The target is a methyltransferase domain protein from Bacteriovorax sp. DB6_IX. Its site centers on a strand near the start of the chain, with neighboring strands, helices and loops.

Target sequence: MDQRFDIFVDSHLLHCLGSLKSVQEYLLKLKSVARPGARIIIETMVISKGLLKSDSMCRDDGYIIKDLLGVGRRIIFDGRFIENLVLKLGFRIDYLNFPVGAKFVLDGKRVESLESDPDVIQLILRIP

Starting minibinder, 71 residues: VAELDPLDDRDAVRLVIIAGPGGDPEDAKAIVVGVTPPNLAPVESLLEKTGLSEDFIREIKEVLEEELRRR

In silico complex, binder last:
């Protein structure tokens, strides 16, 4: 390890990784190149009430893998599931928020959030 | 292990900005930025392009400022 990083900012990559295994590998890779005490800042999709209502298969697993029209395949976690996942992987949580009224950017355009759209979680993790 | 320039790194905060793709995973981008006081403007410009909410960008700037104070 020749270099260590102090801060990572993940802007909407995590939910594009397509599987729980890929998400775990990604987070552990960031940890492996980070200094002790580094921060990982993440904004990513989470399951909303409207998303569950429109897709009854979401309820069983703590996450879903879904092809969103116009944007592609996403892994979308239950908010409590991803919170517990990062703790199990050895991170601490310095900041957690579920912002109300989050706006999507689709094809470079801002669009109104639909009831069936995912919510977002905002996390700032610390590597002990 | 080879260390080419550890003194130049002493005051720098090493930041990675990872932007998810619009629709193609191969379009994901990672930008590595070294930040030294007082020069935050390049990082602020990059953050504004990410699509993150303004409230969250404000939190990120506070984290960066805290890290710069540790140097």
């Amino acid at each position: 390890m020749d270099q260590r990083f102090d801060i990572f900012v993940d802007s909407h990559l995590l939910h594009c990784l397509g599987s729980l295994k890929s998400v775990q590998e990604y987070l552990l890779k960031l940890k492996s190149v980070a200094r002790p005490g580094a921060r990982i800042i993440i904004e990513t999709m989470v399951i909303s009430k409207g998303l569950l209502k429109s897709d009854s298969m979401c309820r069983d697993d703590g996450y879903i893998i879904k092809d969103l029209l116009g944007v592609g395949r996403r892994i979308i976690f239950d908010g409590r599931f991803i919170e517990n996942l990062v703790l199990k992987l050895g991170f601490r949580i310095d900041y957690l928020n579920f912002p109300v009224g989050a706006k999507f950017v689709l094809d470079g355009k801002r669009v109104e959030s639909l009831e069936s759209d995912p919510d977002v979680i905002q996390l700032i993790l610390r590597i002990p | 292990v080879a260390e080419l320039d550890p003194l130049d790194d002493r005051d720098a905060v090493r930041l990675v900005i990872i932007a998810g793709p619009g629709g193609d995973p191969e379009d994901a981008k990672a930008i590595v930025v070294g930040v030294t006081p007082p020069n935050l403007a390049p990082v602020e410009s990059l953050l504004e392009k990410t699509g993150l909410s303004e409230d969250f960008i404000r939190e990120i700037k506070e984290v960066l400022e805290e890290e710069l104070r540790r140097r």

The binder's first strand pairs with target Asp6 through Ser11, and its second helix lies across target Ile41. All structures and binding effects here come from prediction, not laboratory measurement. Residues are the binder's unless assigned to the target.

## Positions 6 and 56

What follows from proline 6 to leucine with phenylalanine 56 to methionine? Computed binding goes up, making this the current lead. Leu6 gains a faint contact with target Gln3. Met56 keeps the ring's contacts with target Ile41, Glu43 and Gln122 but loses Ile42, Tyr95 and Ile124. A flexible chain may fit better, though either mutation could be responsible.

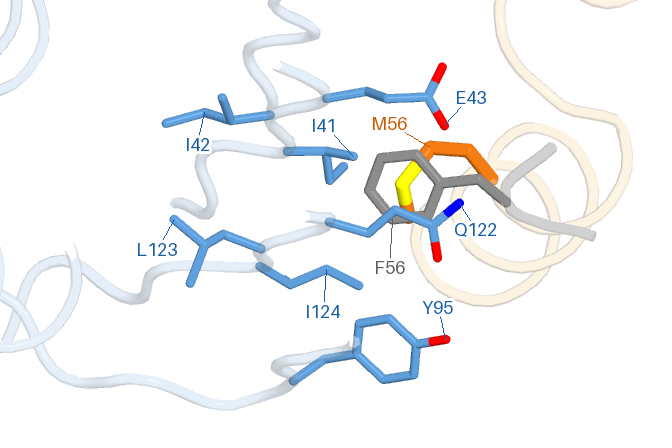
Phenylalanine 56 (gray) to methionine (orange), with target residues including Ile41, Glu43 and Gln122 in blue. The close-ups each come from a single predicted structure, whose polar contacts are dashed; the description keeps to bonds found in a majority of the models.

## Positions 51 and 52

How does glycine 51 to arginine with leucine 52 to asparagine fare? Predicted affinity falls. Arg51 only grazes the target. Asn52 hydrogen-bonds to target Ser11 and Glu43, where leucine packed, but Thr50 loses its bond to that serine. The new bonds may not repay the lost nonpolar packing.

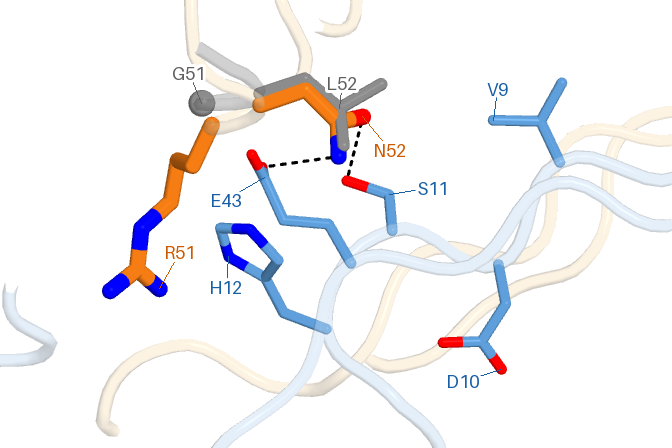
Glycine 51 to arginine and leucine 52 to asparagine, near target Ser11, His12 and Glu43.

## Positions 66, 67 and 70

What about glutamate 66 to aspartate, glutamate 67 to glutamine and arginine 70 to tyrosine? Computed binding drops sharply, and the binder cannot be placed reliably. The glutamates formed salt bridges with target Arg39 and Arg35. Shortening one and neutralizing the other may outweigh removing Arg70's repulsion of target Arg35.

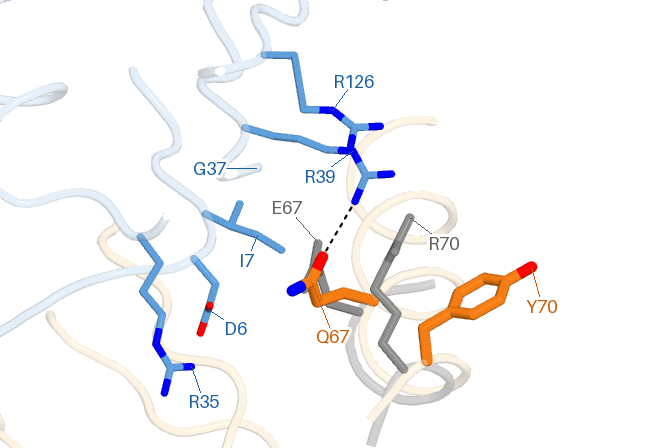
Glutamate 67 to glutamine and arginine 70 to tyrosine, near target Asp6, Arg35 and Arg39.

## Positions 13, 14 and 51

Where do valine 13 to arginine, arginine 14 to aspartate and glycine 51 to isoleucine lead? The design scores far below the current lead, with no trustworthy placement. Val13 packed against target Asp6 and Ile7, and Arg14 bonded to their backbone. Aspartate favors strands poorly and could disrupt that pairing.

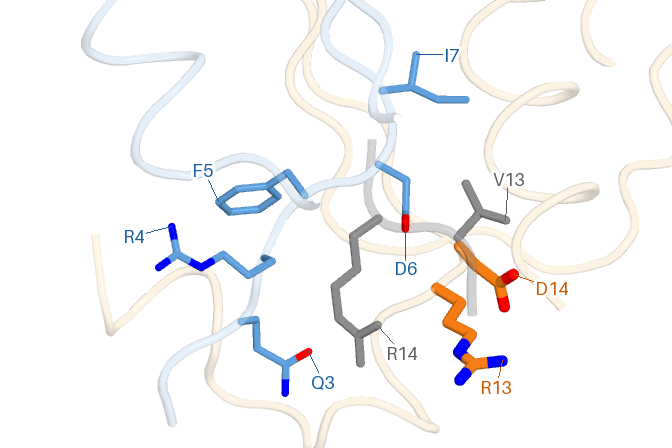
Valine 13 to arginine and arginine 14 to aspartate, overlaid near target Phe5, Asp6 and Ile7.

## Positions 50 and 52

What comes of threonine 50 to serine with leucine 52 to phenylalanine? The pair is computed to be unfavorable. Ser50 retains the backbone bond to target Ser11, while Phe52 extends leucine's packing to target Val9 and Asp10. These added contacts do not explain the decline.

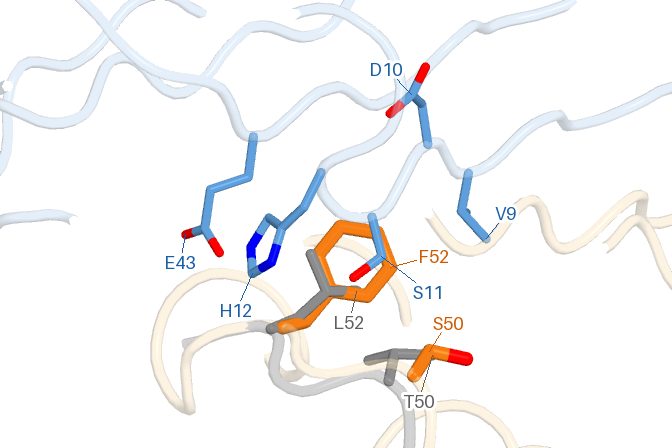
Threonine 50 to serine and leucine 52 to phenylalanine, near target Val9, Ser11 and Glu43.

## Positions 4 and 60

How does leucine 4 to proline with isoleucine 60 to threonine compare? Predicted affinity rises, and both are carried forward. Position 4 makes no lasting contact either way. Thr60 only brushes target Val9 and Ile41, where isoleucine packed. Its smaller size may let neighbors settle: Leu47 reaches target Val9, and Thr50 and Leu52 gain hydrogen bonds to target Ser11.

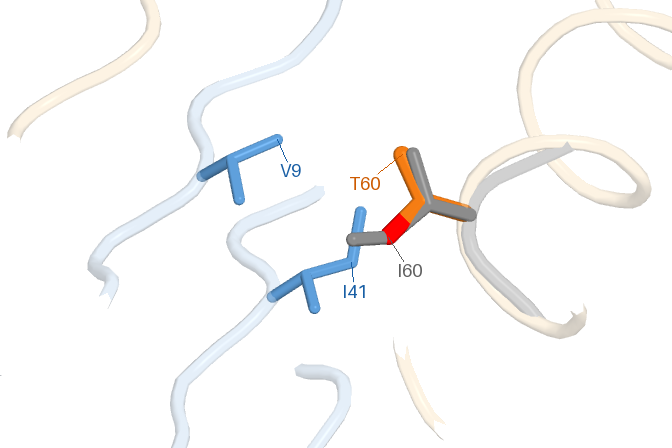
Isoleucine 60 to threonine, beside target Val9 and Ile41.

## Positions 5 and 53

What happens with aspartate 5 to glutamate and serine 53 to arginine? Computed binding goes down steeply. The binder docks differently, and Ser53's hydrogen bonds to target Glu43 and Gln122 vanish. Neither residue at position 5 holds the target, so the cause is unclear.

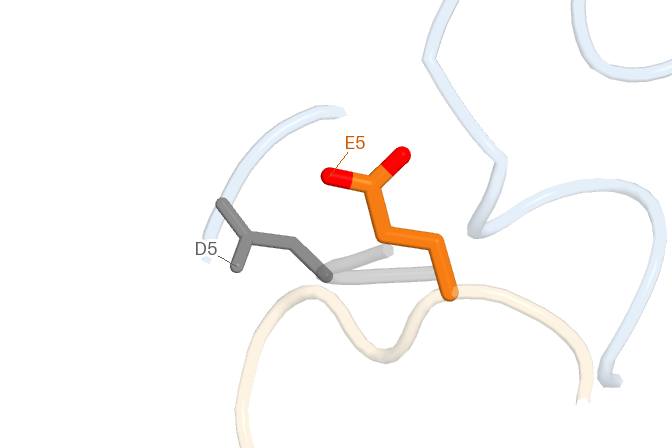
Aspartate 5 to glutamate, superimposed, with no target residue nearby.

## Positions 51 and 66

What is the effect of glycine 51 to tyrosine with glutamate 66 to tryptophan? They are expected to reduce affinity. Tyr51 packs against target His12, which glycine only grazed, but neutral Trp66 gives up the salt bridge to target Arg39, plausibly the greater loss.

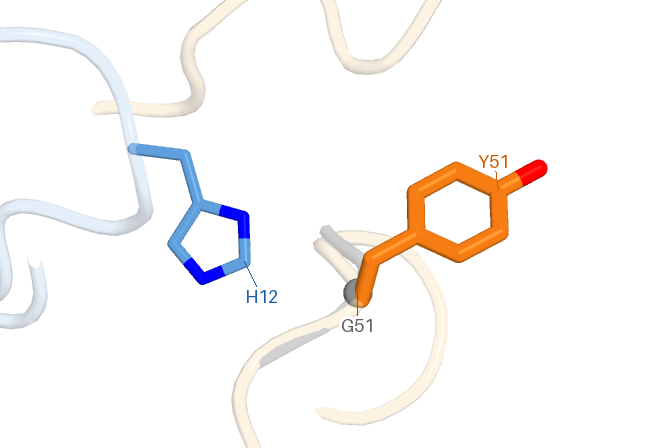
Glycine 51 to tyrosine, beside target His12.

## Positions 20 and 67

How do glycine 20 to glutamine and glutamate 67 to tyrosine perform? The design scores below the current lead. Gln20 reaches target Leu13 and Cys16 but loses glycine's backbone bond to target Ser11. Tyr67 removes a repulsion with target Asp6 and bonds to target Gly37's backbone. The contacts give no clear cause.

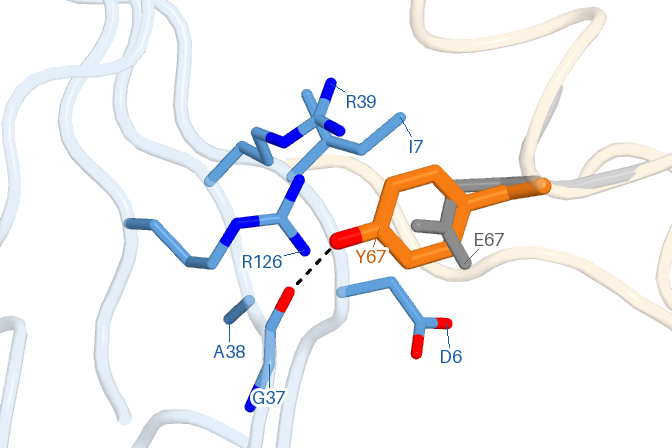
Glutamate 67 to tyrosine, near target Asp6, Gly37 and Arg39.

## Positions 20, 28 and 53

What results from glycine 20 to alanine, alanine 28 to methionine and serine 53 to arginine? They are expected to enhance affinity, and all three join the current lead. Ala20 also loses the bond to target Ser11, but Met28 packs against target Leu13, which alanine hardly reached. Arg53 keeps the backbone bond to target Glu43, trading serine's other bonds for packing against target Glu43, Pro99 and Ala102. The longer side chains may share the credit.

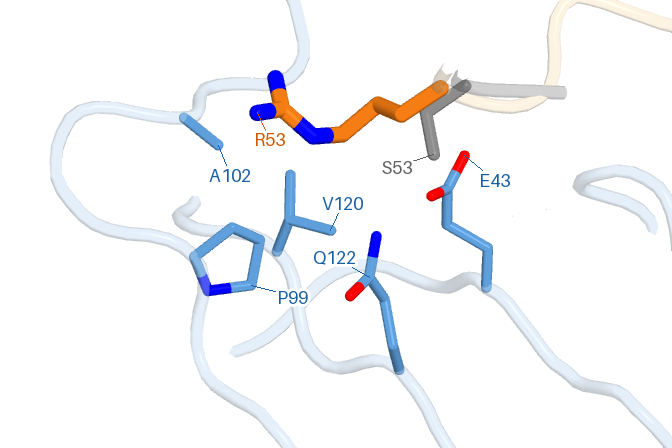
Serine 53 to arginine, near target Glu43, Pro99 and Ala102.

## Positions 5 and 44

What does aspartate 5 to glutamate with glutamate 44 to arginine do? Predicted affinity falls. Neither position holds the target before or after, so contacts offer no explanation.

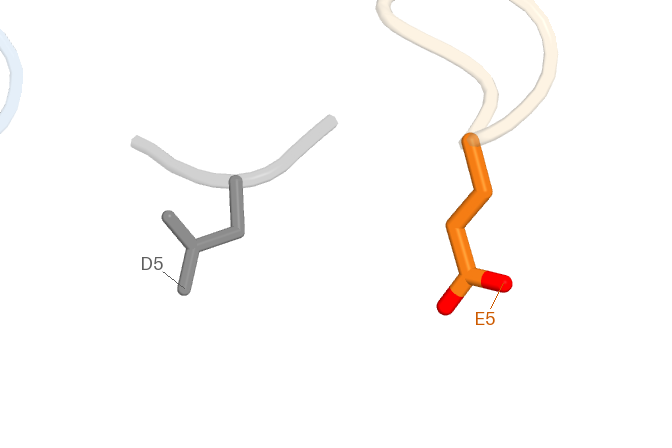
Aspartate 5 to glutamate, overlaid, with no target residue in range.

## Positions 16 and 24

How about valine 16 to leucine with aspartate 24 to serine? Computed binding is essentially unchanged, and the current lead stays. Leu16 preserves valine's packing on target Phe5 and Phe8 and its backbone bonds. Ser24 adds only glancing contacts, including target Arg74.

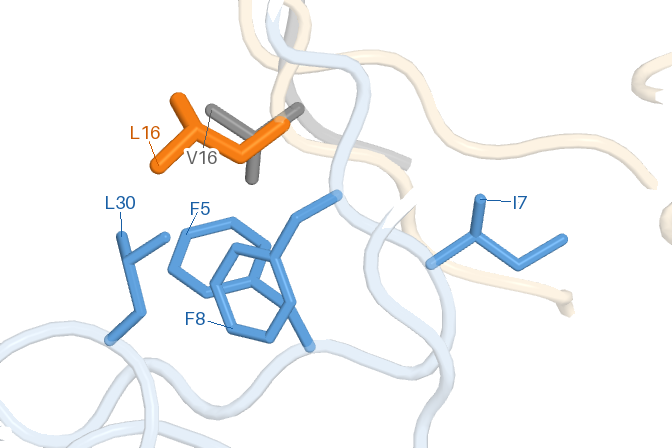
Valine 16 to leucine, near target Phe5, Ile7 and Phe8.

## Positions 3 and 24

What if glutamate 3 to isoleucine accompanies aspartate 24 to serine? Predicted affinity plunges. The binder repositions, with Ile3 against target Tyr26, where glutamate had no partner, and Ser24 unengaged. Since Ser24 was just tolerated, the new hydrophobic residue is the likelier cause.

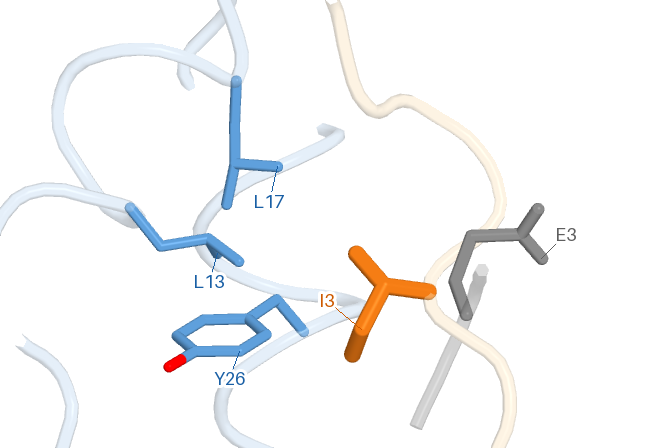
Glutamate 3 to isoleucine, superimposed near target Leu13, Leu17 and Tyr26.

## Positions 5 and 25

Where does aspartate 5 to glutamate with proline 25 to leucine rank? It scores far below the current lead. The binding arrangement changes, Glu5 stays unengaged, and Pro25's packing on target Cys16 disappears. Proline's rigidity may have shaped this loop.

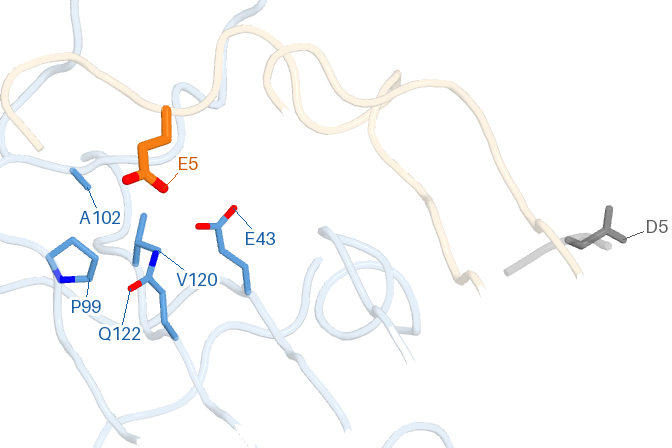
Aspartate 5 to glutamate, overlaid near target Glu43, Pro99 and Ala102.

## Positions 16 and 25

What does valine 16 to leucine with proline 25 to leucine yield? Computed binding goes down sharply. In an altered placement, Leu25 misses target Cys16, while Leu16 holds target Val9 but loses Phe5, Ile7 and Phe8. Leu16's earlier tolerance points toward the missing proline.

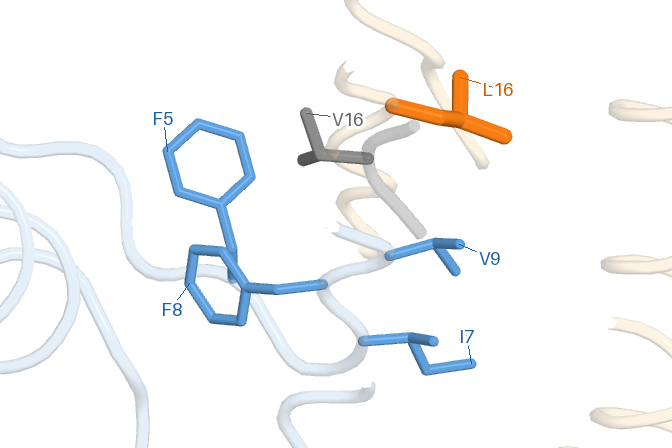
Valine 16 to leucine, beside target Phe5, Phe8 and Val9.

## Positions 5 and 16

And aspartate 5 to glutamate with valine 16 to leucine? The pair is computed to be strongly unfavorable. The binder relocates, Leu16 again holds only target Val9, and Glu5 brushes target Ala102 and Lys103. Every design with Glu5 has declined, suggesting that Asp5 matters indirectly.

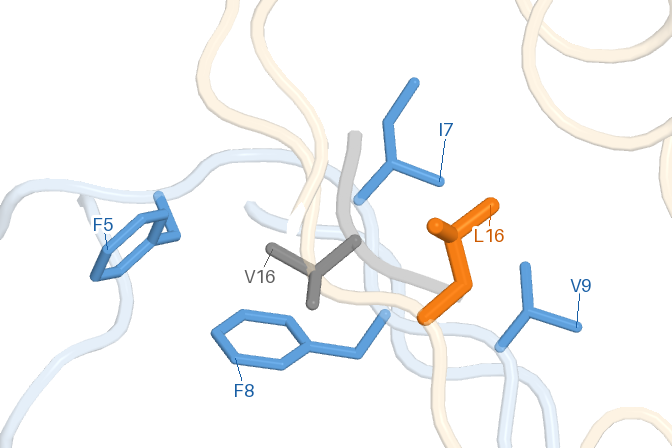
Valine 16 to leucine, with target Phe5, Ile7, Phe8 and Val9.

## Positions 15 and 19

How do leucine 15 to phenylalanine and alanine 19 to lysine fare? Predicted affinity falls steeply. Leu15 packed against target Ile7 and Val9, and Ala19 skimmed target Ser11 and Leu13. The binder docks differently and neither replacement engages, perhaps because the paired strand lacks room for them.

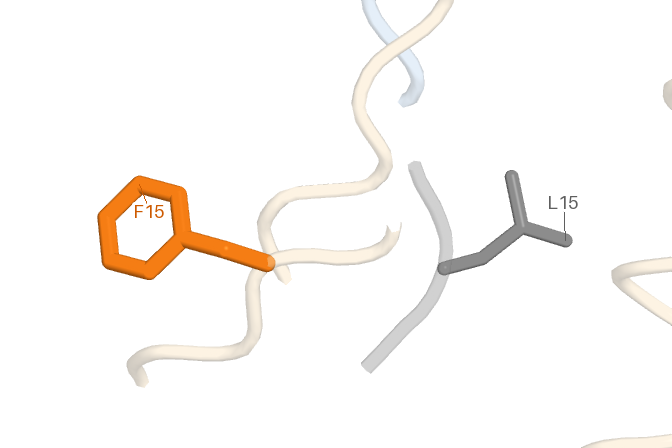
Leucine 15 to phenylalanine, superimposed, with no target residue close by.

## Positions 23 and 32

What follows from glycine 23 to arginine with valine 32 to alanine? They are expected to reduce affinity greatly. The binder shifts, and Arg23 keeps the backbone bond to target Arg74 but puts a like charge beside it. Ala32 still touches target Phe5, with less surface than valine. Both changes could contribute.

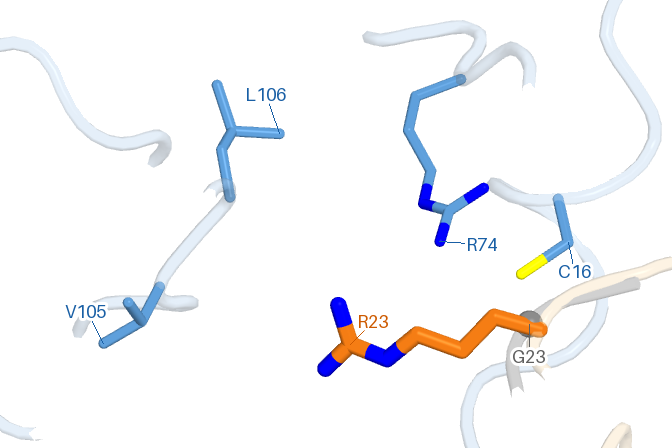
Glycine 23 to arginine, near target Cys16 and Arg74.

## Positions 20 and 25

What about alanine 20 to tyrosine with proline 25 to lysine? The design scores below the current lead. Tyr20 packs against target Leu13 and Cys16, but Lys25 loses proline's contact with that cysteine. Leu15, Ile18 and Thr50 also shed contacts, suggesting a looser fit.

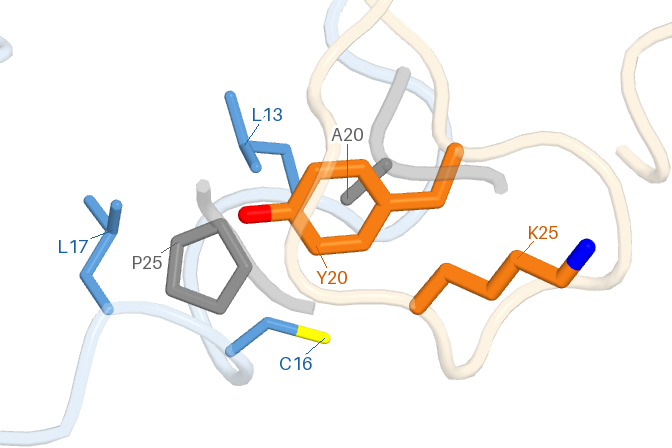
Alanine 20 to tyrosine and proline 25 to lysine, near target Leu13, Cys16 and Leu17.

## The resulting binder

The best design carries Pro4, Leu6, Ala20, Met28, Arg53, Met56 and Thr60. Its predicted binding is far above the starting design's, with a confidently modelled interface.

Final sequence: VAEPDLLDDRDAVRLVIIAAPGGDPEDMKAIVVGVTPPNLAPVESLLEKTGLREDMIRETKEVLEEELRRR

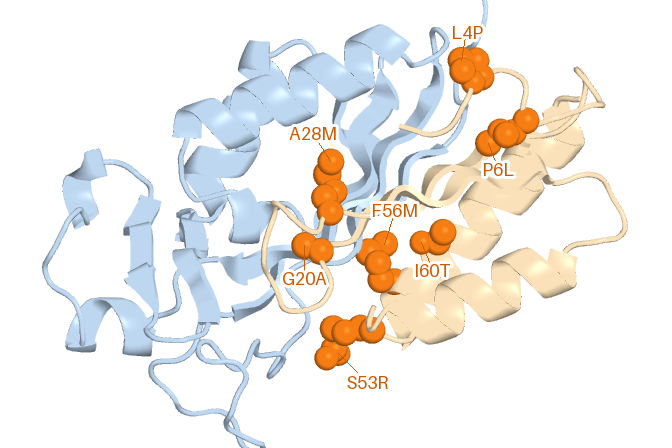
The final complex, with the target pale blue, the binder pale orange and mutated side chains as orange spheres.

## What this target wants

Because mutations came in groups, individual preferences remain inferences. The predictions favor a strand at positions 13 to 18, backbone-paired with target Asp6 through Ser11, with aliphatic side chains at 15, 16 and 18 covering target Phe5, Ile7, Phe8, Val9 and Leu13. They favor a small residue at 20, glycine at 23 and 51, proline at 25 against target Cys16, and methionine at 28 against target Leu13.

Around target Ile41 and Glu43, they favor leucine at 52, arginine at 53, flexible methionine at 56 and compact threonine at 60. Glutamates at 66 and 67 complement target Arg39 and Arg35.

The predictions argue against added bulk at 15 and 19, new charges in the paired strand, positive charge beside target Arg74, a hydrophobic residue at 3, and lengthening Asp5, even though it makes no steady contact.